# Designing a minibinder against a response regulatory domain

The target was a response regulatory domain-containing protein from Pseudomonadota.

Target sequence: MRSMVQSSHGCPLLAMPSVRSTQHDGRYTILVSDDDPGVRRGLQLLLRSRGYAVWGYTTGHALLADPRAKEADCVILDYRMPDIDGFAMLRHLREIGWSGRAIMISGFHDTLLASRAAEAGFDHVLAKPLIGRALLDALDRHRAETLRKH

Starting binder: PPLTKFELAVEKLVDIYQQLLALYNSEAAKNISPKEREKLLSDKKIFNELVDFVLEQDDPDDPYLKEIKETAKELKEEVKEIVKEILEANQ

Folding the sequences together gives this model.
């Protein structure tokens, strides 16, 4: 199911229907919401290079409207979007029954923001512009945990 | 586990891209020093070399490599335009 959604977004899986590796079925899927092309496109490239299925959105409402959102394993949400903030986005996802992992990214360093994000149910808050090894380690651990359940 | 050479190249080109885009969107881009101009040109060169390395990869077991290459090509064109506009603003 998740592979077909990735394929509808131009994923190469449709171009390679005879993939034999089970690693491509049900790939860990990440949705990224950020209007900054450096963050959004950088994350897409970085995470795809590590085997994640990644979809990027320039507005929060575009992410929320995408049927893929319900099946995502993780969302990476910018604290401030032009249309809807990351807190409201996560609240909406939780209200419709989504139970995946949520990561907030922010352009400023504020310890109060980190505690607010944790209270809202974000698993991590990471600073822009560099999304360092900590993000990759957290995602890799969660992917490994998800694979164990199969 | 250590990153592969491919993963390190992608990490570095993303880092350079984000730094160049941050400069481009800043007021500093309108008045760069000769040292900053030298760094800008060096970063563009390094970025292009990393993209070329990514584009040279051939891994039939990686079904996503095509999309990674397409994105790298797009970033290369964007960086070319960003650097051009910064340099023109300082002529």
């Amino acid at each position: 199911m998740r592979s077909m959604v990735q394929s509808s977004h131009g994923c190469p899986l449709l171009a390679m229907p005879s993939v034999r590796s089970t690693q491509h079925d049900g790939r860990y899927t990440i949705l990224v919401s950020d209007d900054d092309p450096g963050v959004r496109r950088g994350l897409q490239l970085l995470l795809r290079s590590r085997g994640y299925a990644v979809w990027g959105y320039t507005t929060g409402h575009a992410l929320l409207a995408d049927p893929r959102a319900k099946e995502a394993d993780c969302v990476i949400l910018d604290y401030r979007m032009p249309d809807i903030d990351g807190f409201a986005m996560l609240r909406h996802l939780r209200e419709i029954g989504w139970s995946g992992r949520a990561i907030m990214i922010s352009g400023f360093h504020d310890t109060l923001l980190a505690s607010r994000a944790a209270e809202a149910g974000f698993d991590h808050v990471l600073a822009k512009p560099l999304i360092g090894r900590a993000l990759l380690d957290a995602l890799d651990r969660h992917r490994a945990e998800t694979l164990r359940k199969h | 586990p250590p990153l592969t050479k491919f993963e390190l190249a992608v990490e570095k080109l993303v880092d350079i891209y984000q730094q160049l885009l941050a400069l481009y969107n800043s007021e500093a881009a309108k008045n760069i020093s000769p040292k900053e101009r030298e760094k800008l040109l060096s970063d563009k060169k390094i970025f292009n070399e990393l993209v070329d390395f990514v584009l040279e990869q051939d891994d039939p077991d990686d079904p996503y490599l095509k999309e990674i290459k397409e994105t790298a090509k797009e970033l290369k064109e964007e960086v070319k335009e960003i650097v051009k506009e910064i340099l023109e603003a300082n002529q």

All structures and binding outcomes described here were predicted by computation, and none was measured.

## Contacts with target Arg48 and Gly38

The first design changed binder glutamate 67 to leucine, removing a helix 3 salt bridge to target Arg48. The calculation strongly disfavored it, so the starting binder remained the current lead. No reliable binding arrangement emerged, which may mean that a hydrophobic side chain was ill suited to this charged neighborhood.

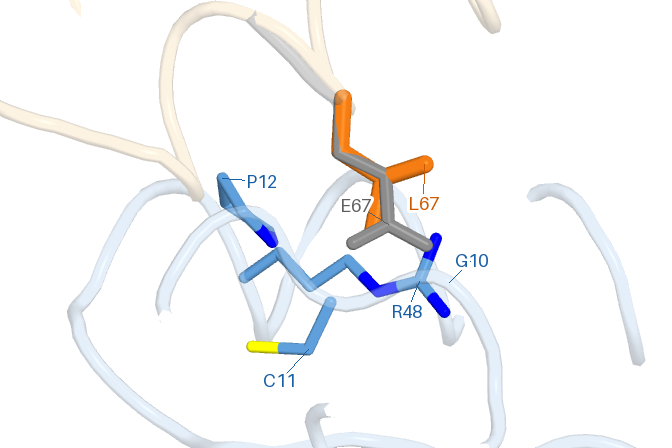
Glutamate 67 (gray) to leucine (orange), overlaid on the earlier pose, with target residues including Arg48 in blue. Throughout, dashed lines are the polar contacts of just the one model drawn; the text goes by what most predictions agree on, which may be fewer bonds.

Changing binder glutamate 67 to aspartate shortened the acidic partner of target Arg48. This made little difference in silico, and the swap was not kept. Asp67 only grazed the arginine, suggesting that polarity or negative charge mattered more than the salt bridge itself.

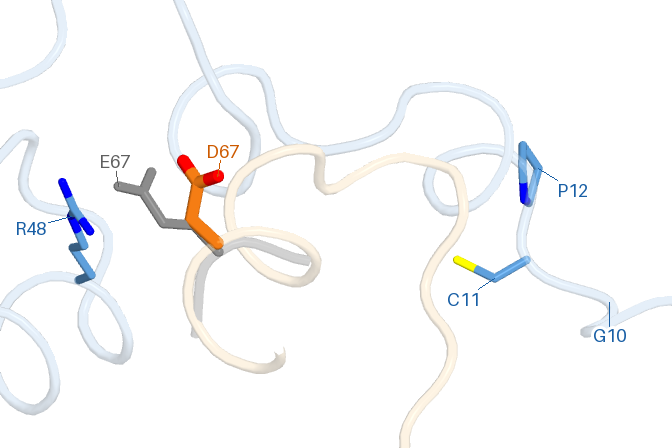
Glutamate 67 to aspartate, with target Gly10, Cys11, Pro12 and Arg48.

In helix 1, binder glutamine 18 to arginine replaced a residue that hydrogen-bonded to the backbone of target Gly38. The swap was predicted to destabilize the complex greatly and was discarded. The binder could no longer be placed with confidence, perhaps because this site could not accommodate a long, positively charged side chain.

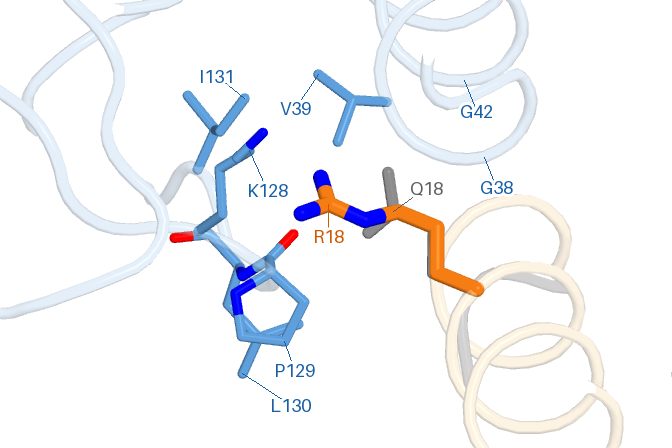
Glutamine 18 to arginine, overlaid on the earlier pose, with target Gly38, Val39 and Lys128 through Ile131.

## Helix 1 and the neighboring loops

Binder Glu7, in helix 1, rested against target Arg50, and the next design changed glutamate 7 to glutamine. It was favored by the calculation and became the current lead. Gln7 retained that contact and hydrogen-bonded to the backbone of target Ser49, while binder Val14 gained contact with target Leu46. An amide can donate a hydrogen bond to a backbone carbonyl, as a carboxylate cannot, which probably explained the gain.

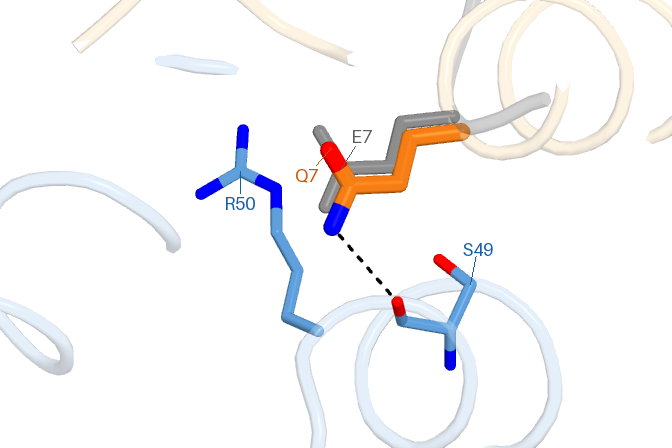
Glutamate 7 to glutamine, with target Ser49 and Arg50.

Binder proline 63 to tryptophan enlarged a loop residue that lay against target Arg27. The design performed much like the current lead in silico and was set aside. Trp63 touched target His24 instead, and binder Val14 lost target Leu46, so the gains and losses may have cancelled.

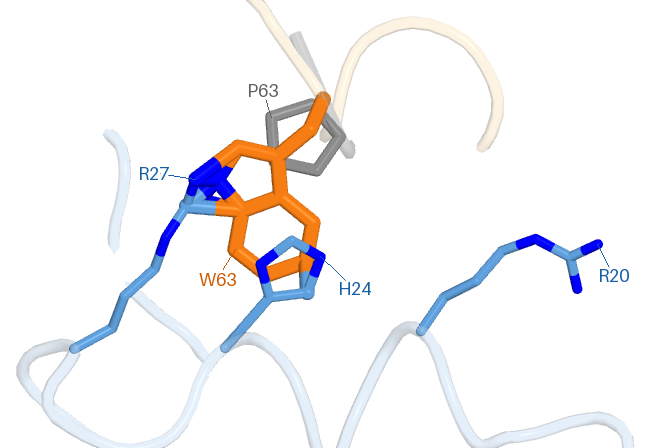
Proline 63 to tryptophan, with target Arg20, His24 and Arg27.

In the binder's N-terminal loop, leucine 3 to tryptophan altered a contact with target Arg50. This swap was expected to hurt, and leucine stayed. Trp3 met target Leu136 instead, apparently a poor exchange for the leucine's fit against the arginine.

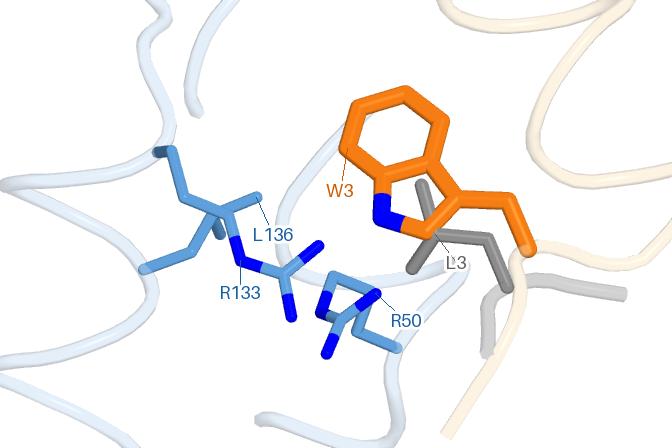
Leucine 3 to tryptophan, with target Arg50, Arg133 and Leu136.

In the current lead, Glu11 of helix 1 touched target Leu46 and formed a salt bridge with target Arg133. A design changing glutamate 11 to tyrosine underperformed badly in silico and was dropped. Tyr11 contacted target Leu46 and Leu136, but the salt bridge vanished, as did the contact between binder Val14 and target Leu46. Aromatic packing seemingly could not make up for these losses.

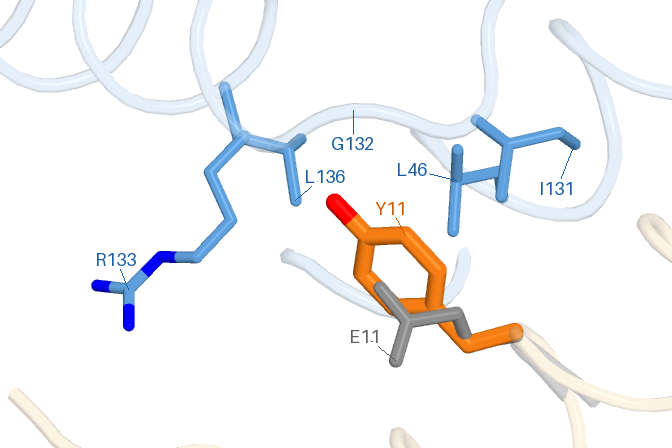
Glutamate 11 to tyrosine, with target Leu46, Arg133 and Leu136.

One helical turn along, binder valine 14 to leucine enlarged a side chain seated against target Gly42, Leu45 and Leu46. A large destabilization of the complex was predicted, so valine was retained. Leu14 touched the same residues, leaving the result unexplained by contacts alone. Possibly the close approach to the glycine left no room for extra bulk.

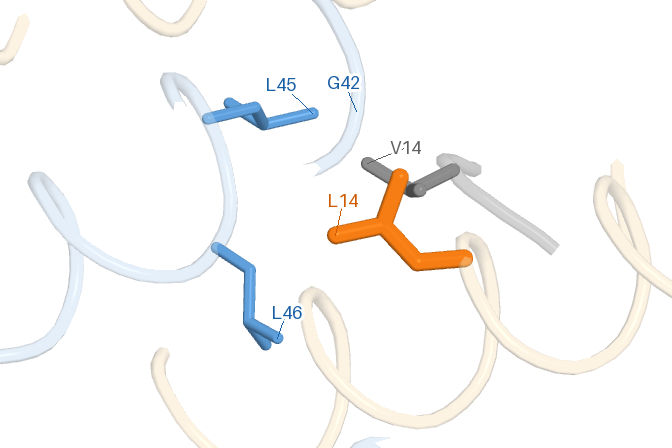
Valine 14 to leucine, with target Gly42, Leu45 and Leu46.

Binder loop residue Tyr64 lay across target Arg27, Arg48, Gly51, Tyr52 and Ala53. Changing tyrosine 64 to tryptophan was essentially neutral in the calculation and was not adopted. The larger ring traded target Gly51 and Tyr52 for Trp55, while binder Glu11 gained a salt bridge to target Arg50. This surface appeared to accept either aromatic residue.

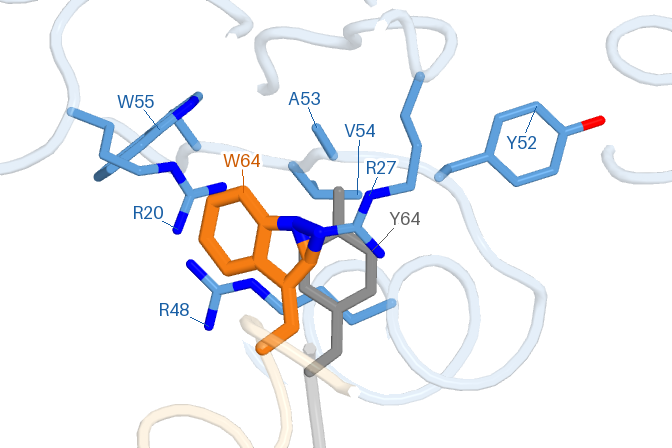
Tyrosine 64 to tryptophan, with target Arg27, Arg48, Tyr52, Ala53 and Trp55.

## Along the target helix from Arg41 to Arg50

Binder leucine 75 to aspartate put a negative charge where helix 3 leaned on target Arg41. The design was heavily disfavored by the calculation and went no further. Asp75 did form a salt bridge with the arginine, but this probably failed to repay the lost nonpolar packing and the cost of drawing a carboxylate away from water.

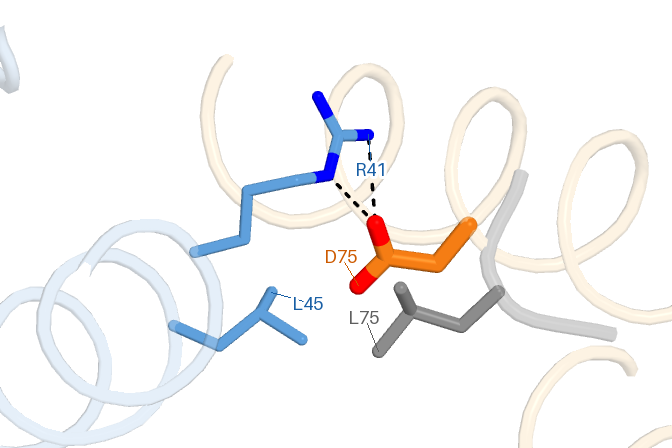
Leucine 75 to aspartate, with target Arg41 and Leu45.

Binder leucine 3 to serine placed a small polar residue at the loop contact with target Arg50. It underperformed the current lead in silico and was rejected. Ser3 made no lasting contact, and binder Val14 lost target Leu46. Binder Pro2 reached target Ser49 and binder Glu11 paired with target Arg50, but these gains apparently did not replace the leucine's packing.

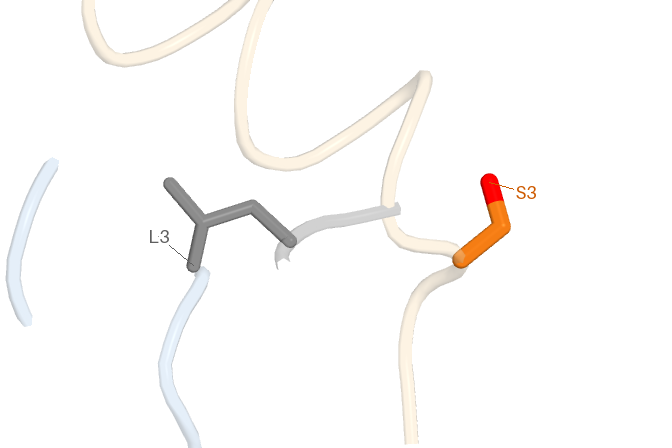
Leucine 3 to serine, with the old binder overlaid on the new pose and no target residue near enough to draw.

Binder Val10, in helix 1, sat against target Leu45 and Ser49. The swap of valine 10 to proline was expected to hurt severely and was abandoned. Of those partners, Pro10 kept only Ser49, which lost its contact with binder Phe6 and its hydrogen bond from binder Gln7, although new contacts appeared elsewhere. Proline lacks a backbone amide hydrogen and likely distorted the helix.

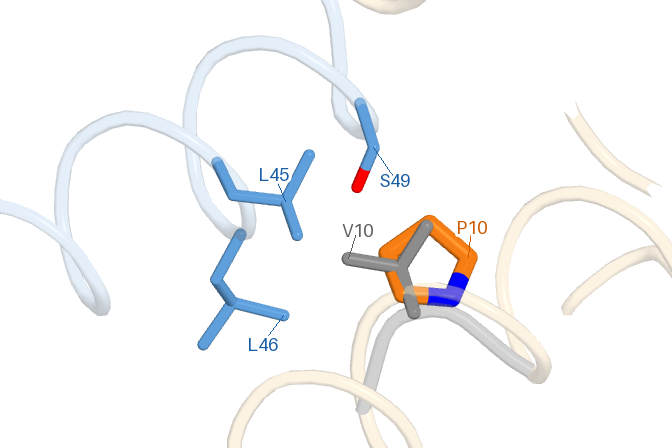
Valine 10 to proline, with target Leu45, Leu46 and Ser49.

Binder valine 10 to methionine offered target Leu45 and Ser49 a longer, more flexible partner. The calculation disfavored this design, leaving valine in place. Met10 had the same neighbors, so the contacts gave no explanation, though a compact side chain may have fitted more snugly.

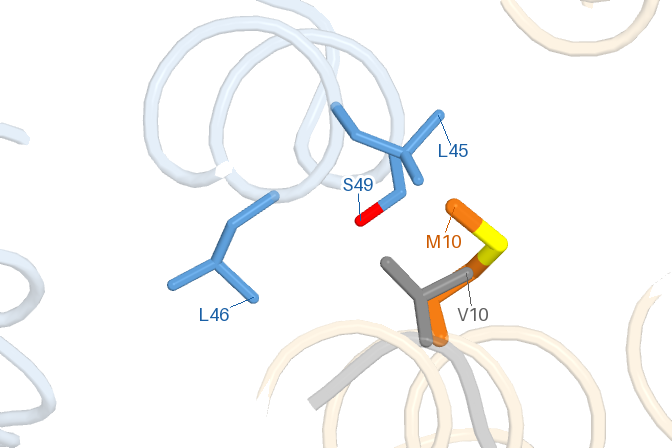
Valine 10 to methionine, with target Leu45, Leu46 and Ser49.

## The two ends of the target helix

Binder aspartate 62 to asparagine altered a loop residue with no persistent target contact. Predicted to stabilize the complex, the swap joined Gln7 in the current lead. Asn62 hydrogen-bonded to the backbone of target Arg48 and Ser49, although binder Glu67 lost its salt bridge to that arginine. Carbonyls exposed at the end of the target helix probably suited a neutral donor better than a negative charge.

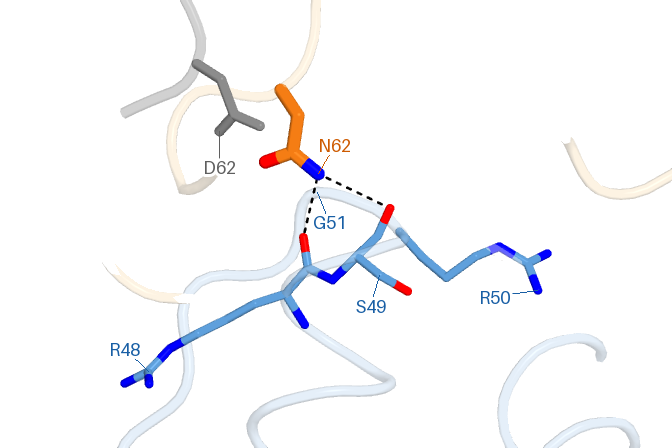
Aspartate 62 to asparagine, with target Arg48, Ser49, Arg50 and Gly51.

Binder phenylalanine 6 to leucine removed a helix 1 ring that touched target Ser49. The calculation showed no clear preference, and phenylalanine stayed. Leu6 made no consistent contact and binder Leu3 lost target Arg50, suggesting that these contacts contributed little in this design.

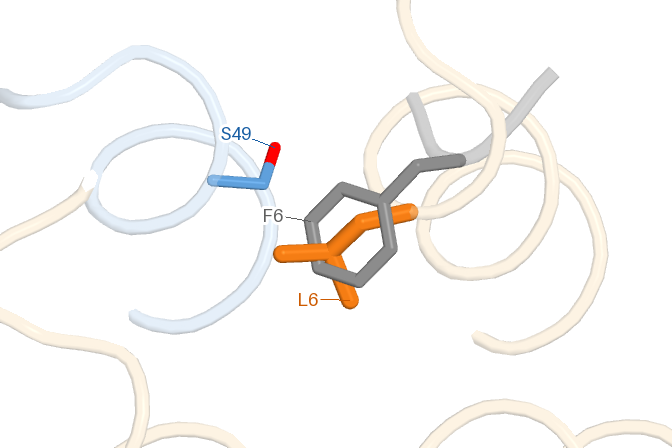
Phenylalanine 6 to leucine, with target Ser49.

In helix 3, binder isoleucine 68 to valine trimmed a side chain nestled against target Leu45, Arg48 and Ser49. Expected neither to help nor to hurt appreciably, the swap was not carried forward. Binder Leu3 again lost target Arg50, but Val68 kept the isoleucine's partners, so the smaller branched residue seemed sufficient.

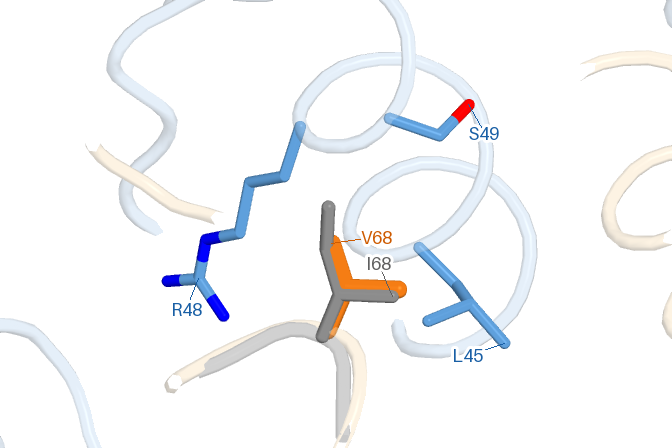
Isoleucine 68 to valine, with the old binder overlaid on the new pose beside target Leu45, Arg48 and Ser49.

Binder glutamine 18 to leucine replaced the amide that hydrogen-bonded to the backbone of target Gly38. This design outperformed the current lead in silico and took its place. Leu18 only brushed target Gly38, Val39, Pro129 and Leu130, but binder Asp15 gained a hydrogen bond to the backbone of target Gly132, and binder Ala22 met target Pro129. A nonpolar residue may have let helix 1 settle against this largely hydrophobic patch, which would also fit the result with arginine.

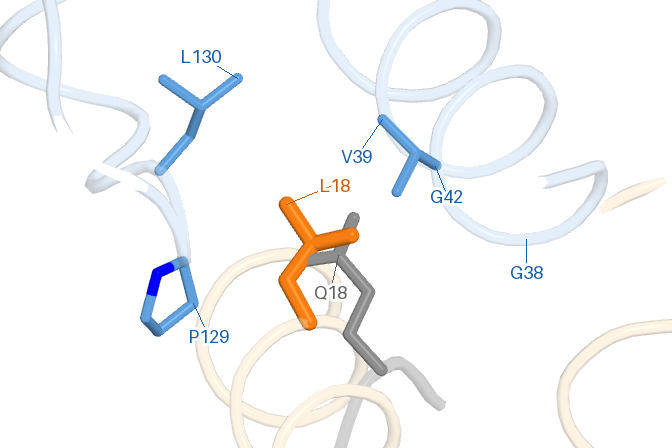
Glutamine 18 to leucine, with target Gly38, Val39, Gly42, Pro129 and Leu130.

## The interface as a whole

The best design combined glutamate 7 to glutamine, aspartate 62 to asparagine and glutamine 18 to leucine. It far outperformed the starting binder in silico, and its interface was predicted with confidence.

Final binder: PPLTKFQLAVEKLVDIYLQLLALYNSEAAKNISPKEREKLLSDKKIFNELVDFVLEQDDPDNPYLKEIKETAKELKEEVKEIVKEILEANQ

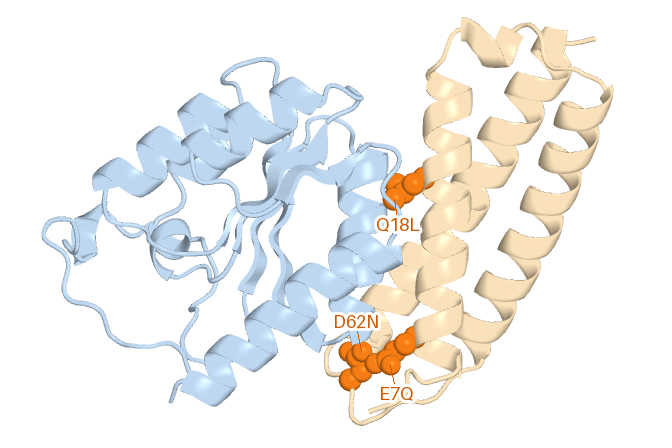
The final complex, with the target pale blue, the binder pale orange and the side chains that differ from the start as orange spheres.

The predictions favored a binder that covered target Gly42, Leu45, Leu46 and Ser49 with compact nonpolar side chains: valine at binder positions 10 and 14, and isoleucine or valine at 68. They also favored neutral amides at binder positions 7 and 62, able to hydrogen-bond to the target backbone around Ser49, and leucine at binder positions 3, 18 and 75.

Near the target's arginines, the calculation preferred glutamate over tyrosine at binder position 11, and either acidic residue over leucine at 67. Binder position 64 accepted tyrosine or tryptophan, and positions 6 and 63 tolerated the swaps tried.

The binder changes to avoid, according to the predictions, were proline within helix 1, longer side chains at 10 or 14, arginine at 18, a much larger or smaller residue at 3, and aspartate at 75, even though it offered the target a salt bridge.